# Reshaping an antibody against a Hahella monooxygenase

The target, antibiotic biosynthesis monooxygenase from Hahella: MIRIIIERYVDNSLEEHYETAAKRILQGAVQAPGFISGESLRDMQDSTHRVLLSTWATVQHWQQWHSSPQRHALMAELAPMLEREEKVTLLDHYD

The starting antibody Fv: VH: EVQLVESGGGLVQPGGSLRLSCEASEISISYNFMNWVRQAPGKGLEWVSIIYPSGNTYYADSVKGRFTISRDNSKNTMYLQMNSLRAEDTAVYYCARLDPKKGLEFWGQGTLVTVSS VL: QSVLTQPPSVSAAPGQKVTISCSGSSSNIGKLRVSWYQQLPGTAPKLLIYDNSKRPSGIPDRFSGSKSGTSATLGITGLQTGDEADYYCGTLVSGILATVFGGGTKLTVL

Predicted complex (target, then binder):
Amino acid sequence: MIRIIIERYVDNSLEEHYETAAKRILQGAVQAPGFISGESLRDMQDSTHRVLLSTWATVQHWQQWHSSPQRHALMAELAPMLEREEKVTLLDHYD
Amino acid sequence: EVQLVESGGGLVQPGGSLRLSCEASEISISYNFMNWVRQAPGKGLEWVSIIYPSGNTYYADSVKGRFTISRDNSKNTMYLQMNSLRAEDTAVYYCARLDPKKGLEFWGQGTLVTVSS
Amino acid sequence: QSVLTQPPSVSAAPGQKVTISCSGSSSNIGKLRVSWYQQLPGTAPKLLIYDNSKRPSGIPDRFSGSKSGTSATLGITGLQTGDEADYYCGTLVSGILATVFGGGTKLTVL
């Protein structure tokens, strides 16, 4: 299993539109092969900073979802509401 | 360069119908917030309709139930179907691309619709 | 009647400064970003100012924007005859991405 961290900075006048678009992307991810779990979190010190934590079975499953035409179309609505491009960090276990 | 080209304007009688087209180049209609904005002769700008990348659509109250925005992604073209036309719909109709942080960033040159007996 | 109120016209001599006001409310200008559009005679509008005060590429710095409270202001310095146009302020509607325009201001350079 791997963990995925996605960080986004949302324009402060577009938060309602962001939350609607982000929910649609998460609903798509929940149906994707290899999805295990996800959480949507808000930075308590910066309300524009949003963090999505998710767990996937393999890197290949994440890559298949991340590069899918479905995710690309959903991101076309969400990305214009961000102050900058989202940051994706892939993590595995380290002993 | 981004270009938006409207077509389909003309003279139509009250109660009639007309379909406007907006063909885009250098941007994909399907991945953008695309708008219709109109301007009656000698008057100001009035927002008419928007289609989201998701396909969701919204309309000004003045046109709800009479106008339908749509798109054909294979032709990179947006449409405005206008039914039950009224004299107050007489205007130049512009298509425009919205950047939610900037506003209506790219505009076409407009197409004139005249509704007259 | 427009939710955003602009004076119908303003005028000034070449080389002078002019300001164009856009008055709204706490639900629009008070919390939303303001854009300005220039429409030269016989042409389509173009984006002149966005995010209250930012200029798109190609817009000279003699065009400026500001926002205070529920009002926005477009400033034009070094006025030129080519600046004769209609000027519109605009905001997005809360809840959907519809654009609301002010009624427009005709600038005459005399």

The site combined two helical stretches of the target, around His17 and from His72 to Met81, with loop residues such as Asp11, Leu14 and Leu82. VH covered the second stretch and reached the loops through CDR-H3, while VL met Asp11 and His17. Numbering is sequential along each chain.

All structures and binding effects here were computed rather than measured, and could be mistaken. Each round was compared with the parent, the best design up to that point.

## The VH loops and the helix around Glu77

According to the structural model, the first round's VH Y31W/P53D/D99N sharply decreased binding. In the parent, VH Tyr31 lay against target His72, Ala73 and Ala76, VH Pro53 against Ala76 and Glu77, and VH Asp99 had no lasting contact. The variant could not be placed reliably. An aspartate beside target Glu77 might have been repelled, but no single replacement could be blamed.

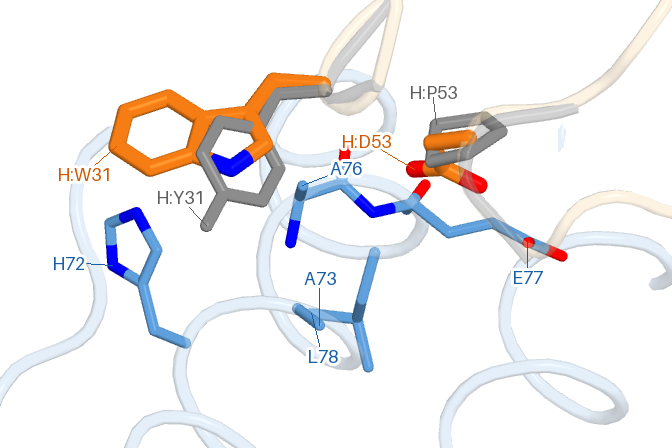
VH P53D and Y31W laid onto the parent's pose near target His72, Ala73, Ala76 and Glu77, with old side chains gray, new ones orange and target residues blue. Here and below, any dashes link polar atoms that lie close in one sampled model; some don't hold up in repeat predictions, and the text doesn't count them.

Round two combined VH Y31F/F33G with VL L32E, and predicted affinity fell far below the parent's. Again no dependable pose emerged. The replacements removed the hydroxyl of VH Tyr31 and the ring that VH Phe33 rested on target Glu77, and put a charge where VL Leu32 had grazed target Ser13. Any of these might have mattered.

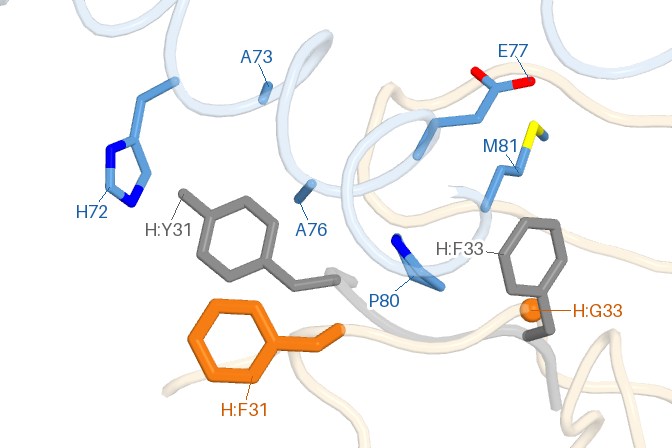
VH Y31F and F33G near target His72, Ala73, Ala76, Glu77 and Pro80.

VH N56E, in round three, was expected to make little difference to binding. Asn56 had no steady partner, whereas the glutamate lay against target Arg24 and formed a salt bridge. Exposed ion pairs often barely repay the cost of shedding water, which may have applied here. The starting design remained the parent.

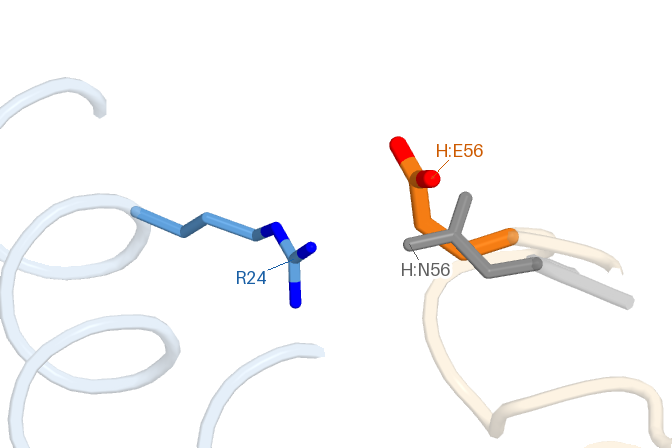
VH N56E beside target Arg24.

When VH S54Y and VL R33V/S94L were introduced in round four, predicted binding declined steeply. VH Ser54 had hydrogen-bonded to target Glu77, VL Arg33 had formed a salt bridge with Asp11, and VL Ser94 had brushed Glu16. The variant's pose was too uncertain to read. Losing the salt bridge and crowding the helix with tyrosine were both plausible causes.

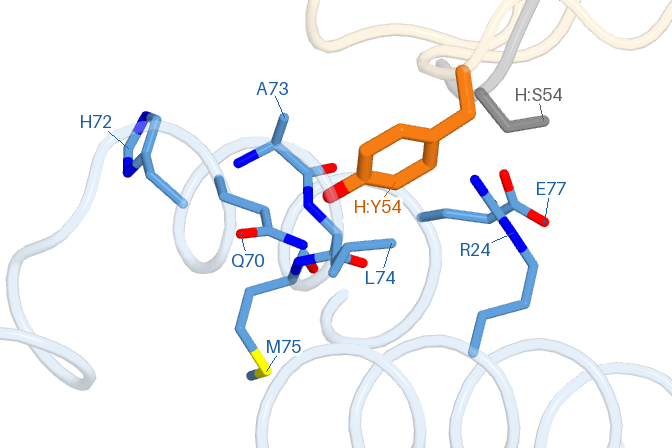
VH S54Y laid onto the parent's pose near target Ala73, Leu74 and Glu77.

With VH S54P in round five, modelled binding came out stronger than the parent's. The serine's side-chain and backbone hydrogen bonds to target Glu77 gave way to a proline nestled against Ala73, Leu74 and Glu77. A compact nonpolar ring apparently suited this patch, and it may also have stiffened CDR-H2. The variant became the parent.

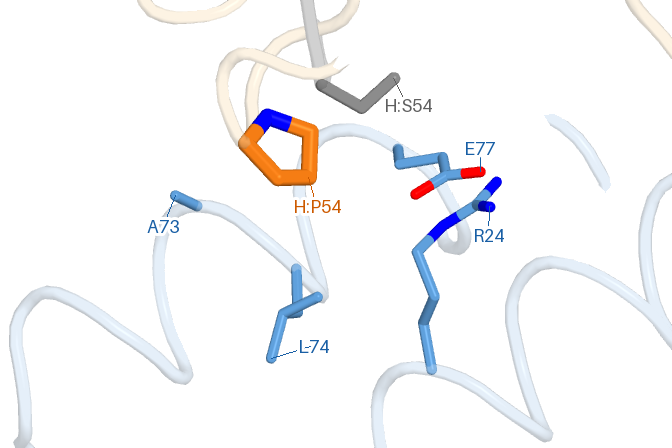
VH S54P with target Ala73, Leu74 and Glu77.

## CDR-L3 and target His17

In round six, VL G95L improved predicted binding and was carried forward. Gly95 had only skimmed target Glu16, His17 and Thr20 in the parent, while Leu95 made a backbone hydrogen bond to His17.

The effects spread. VH Tyr52 now touched target His17, VH Pro100 reached Met81, and VH Lys101 reached Leu14. Meanwhile VL Lys31 lost a salt bridge with target Glu16, and VL Val93 and Ile96 lost backbone hydrogen bonds to His17. Replacing a flexible glycine seemed to have reseated the loop, and VH with it.

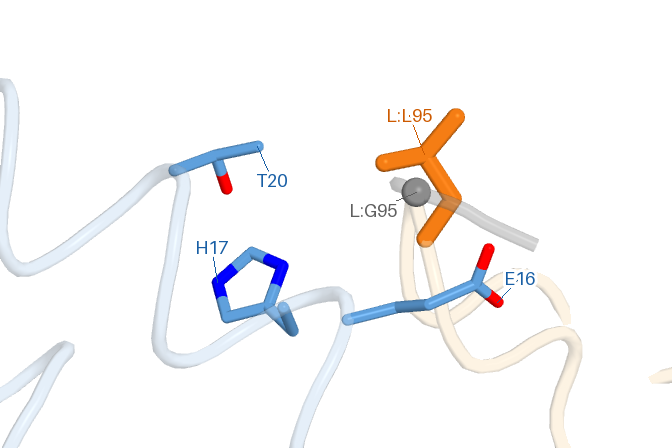
VL G95L near target Glu16, His17 and Thr20.

The model indicated that VL S94G, in round seven, decreased binding. Ser94 had hydrogen-bonded to target Glu16 and, backbone to backbone, to His17. Glycine kept a backbone bond to His17 but had no hydroxyl for Glu16. Although VH Tyr58 gained a hydrogen bond to target Arg24, the VH contacts acquired in round six disappeared, suggesting that the serine helped maintain that seating.

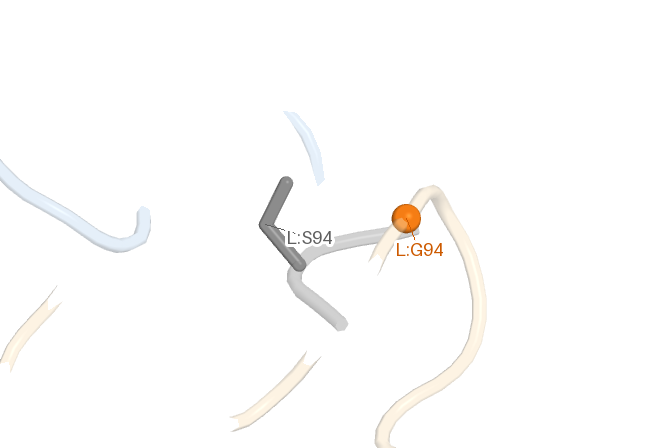
VL S94G, with the parent laid onto the variant's pose.

Round eight's variant, VL L97F, had much lower predicted affinity than the parent. Leu97 had rested against target His17, and the phenylalanine reached Leu14 and Met81 as well. VL Ser94 gained a backbone hydrogen bond to His17, but VH Tyr52, Pro100 and Lys101 lost their hold on His17, Met81 and Leu14, respectively. The larger ring may have displaced its neighbours from that same surface.

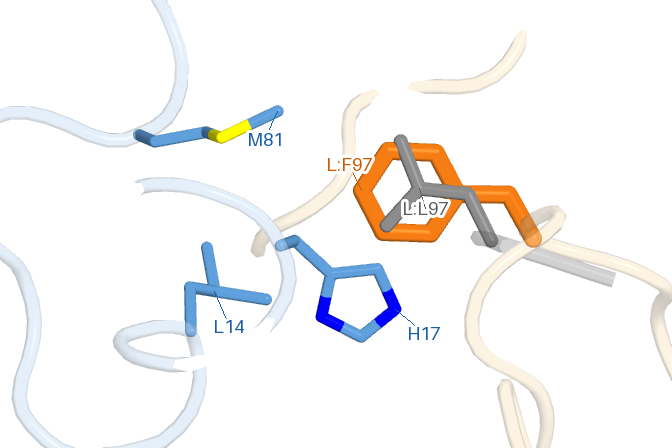
VL L97F among target Leu14, His17 and Met81.

## CDR-H2 and CDR-L3 between the helices

VH Y52S, in round nine, left predicted binding about where it was, and was not kept. The tyrosine had lain against target His17 and Arg24, whereas the serine hydrogen-bonded to Glu77. VH Tyr58 picked up a hydrogen bond to Arg24, and VL Ser94 traded its bond to Glu16 for close contact with that residue and a bond to the Ser13 backbone. Gains and losses apparently balanced.

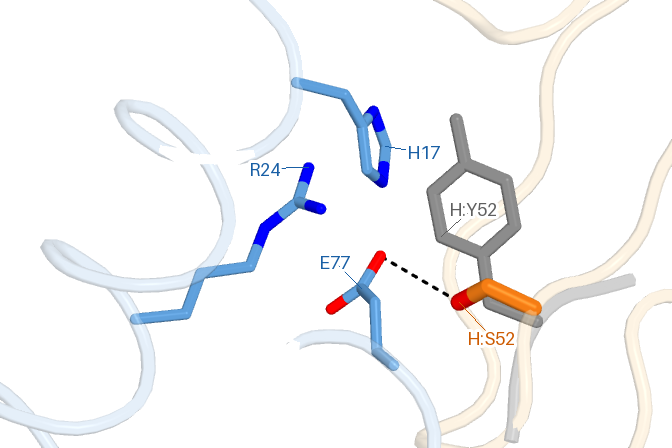
VH Y52S with target His17, Arg24 and Glu77.

When VH P53H entered the parent in round ten, computed binding dropped sharply and no trustworthy pose remained. Pro53 had fitted against target Ala76 and Glu77. Histidine is larger, more polar and less restrictive of the backbone, so both fit and loop shape may have suffered. Round one's aspartate was consistent with that reading.

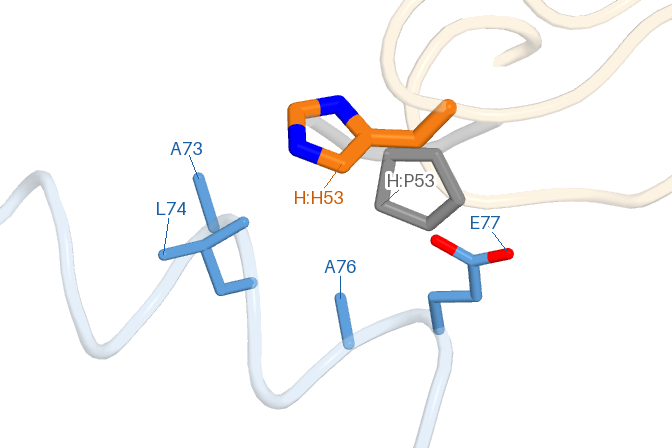
VH P53H near target Ala73, Leu74, Ala76 and Glu77.

With VL L97I in round eleven, predicted binding came out far weaker. Isoleucine touched target His17 just as leucine had, and VL Val93 and Ser94 gained backbone hydrogen bonds to it. Yet the same VH contacts vanished as with phenylalanine. Since isoleucine matches leucine in size but branches nearer the backbone, shape seemed to matter here as well as bulk.

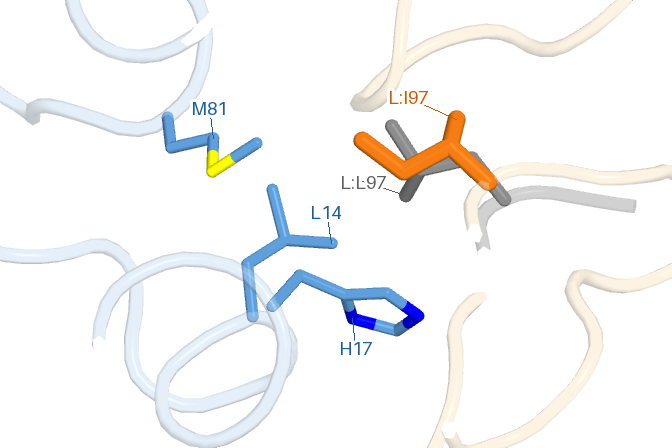
VL L97I near target Leu14, His17 and Met81.

Round twelve returned to VH N56E, which this time improved predicted binding and joined the parent. Asparagine and glutamate both lay against target Arg24, with no salt bridge appearing, so the contacts did not explain the gain. A negative charge near arginine might have helped, but if so, only in a parent that had changed since round three.

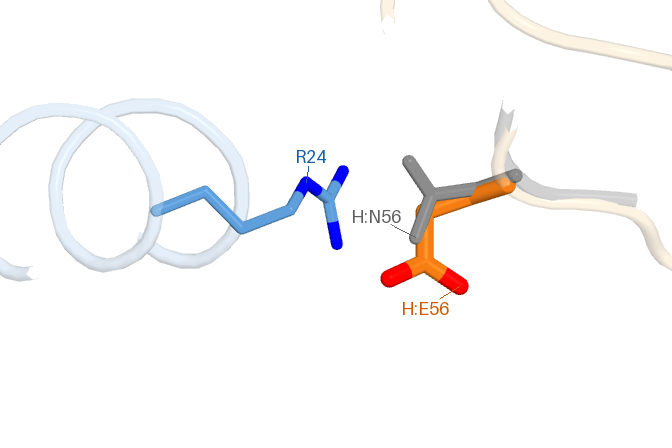
VH N56E next to target Arg24.

## The Glu16 and Arg24 side of the site

According to the model, VL S94G greatly decreased binding in round thirteen. Ser94 had been lying against target Glu16 and hydrogen-bonding to it and to the Ser13 backbone. Glycine offered only a backbone bond to His17. VL Leu95 lost its own bond to His17, while VH Tyr52 and Pro100 parted from His17 and Met81. As in round seven, removing the serine alone appeared to loosen the wider interface.

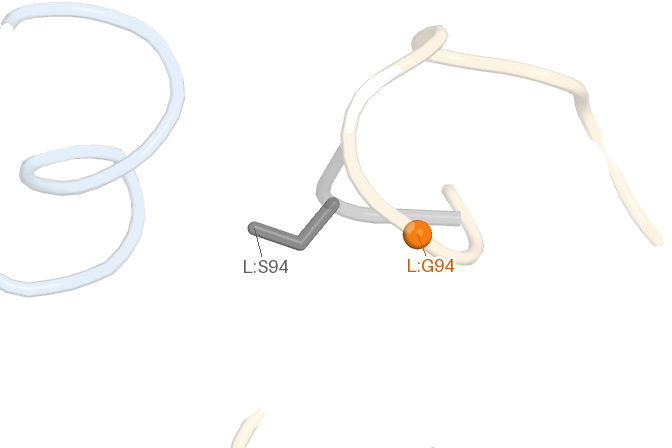
VL S94G, shown with the parent superimposed on the variant's pose.

For VL V93D in round fourteen, predicted affinity was far below the parent's. Neither valine nor aspartate made steady contact with the target, which left the drop unexplained. An indirect effect on the shape of CDR-L3 was one possibility.

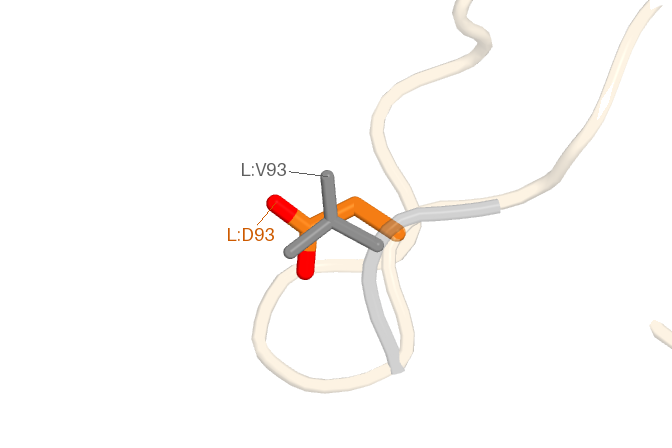
Close-up of VL V93D.

In round fifteen, VH Y58D with VL V93D/S94G was predicted to strengthen binding, and the variant became the parent. VH Tyr58 had just grazed target Arg24, and neither new aspartate had a lasting partner. VL Gly94 gave up the serine's contacts with target Ser13 and Glu16 for a backbone-to-backbone hydrogen bond with His17. VH Phe33 gained contact with target Pro80, and VH Pro54 lost Ala73.

Each VL replacement had fared badly alone in the same parent, so their effects evidently depended on context. VH Y58D was never tried alone and could not be given the credit, and the contacts offered no clear explanation.

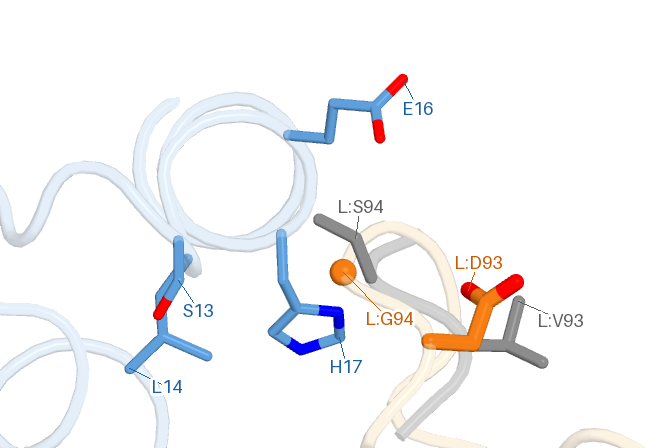
VL S94G and V93D near target Ser13, Leu14, Glu16 and His17.

## The whole interface

The best design overall carried VH S54P/N56E/Y58D and VL V93D/S94G/G95L. It had a confidently modelled interface and was predicted to bind far better than the start.

Its sequence: VH: EVQLVESGGGLVQPGGSLRLSCEASEISISYNFMNWVRQAPGKGLEWVSIIYPPGETDYADSVKGRFTISRDNSKNTMYLQMNSLRAEDTAVYYCARLDPKKGLEFWGQGTLVTVSS VL: QSVLTQPPSVSAAPGQKVTISCSGSSSNIGKLRVSWYQQLPGTAPKLLIYDNSKRPSGIPDRFSGSKSGTSATLGITGLQTGDEADYYCGTLDGLILATVFGGGTKLTVL

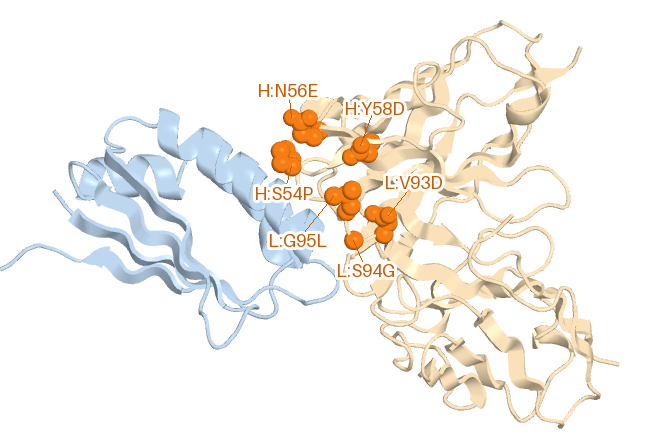
The final complex, with the target pale blue, the binder pale orange and side chains that differ from the start as orange spheres.

Along the target helix from His72 to Met81, the predictions favored close-fitting rings: prolines at VH 53 and 54, flanked by Tyr31 and Phe33, though those aromatics were never tested singly. VH 52 accepted tyrosine or serine, and glutamate at VH 56 suited target Arg24 in the later parent.

Around target His17, they favored backbone hydrogen bonds from CDR-L3 and leucines at VL 95 and 97. The best design also kept VH Pro100 against target Leu14, Pro80 and Met81, VH Lys101 bonded to the Leu82 backbone, and VL Arg33 paired with Asp11.

The predictions argued against histidine at VH 53, phenylalanine or isoleucine at VL 97, and changes that pulled CDR-H3 away from target Leu14 and Met81. Aspartate at VL 93 and glycine at VL 94 were disfavored singly, and favored only in the combination that included aspartate at VH 58.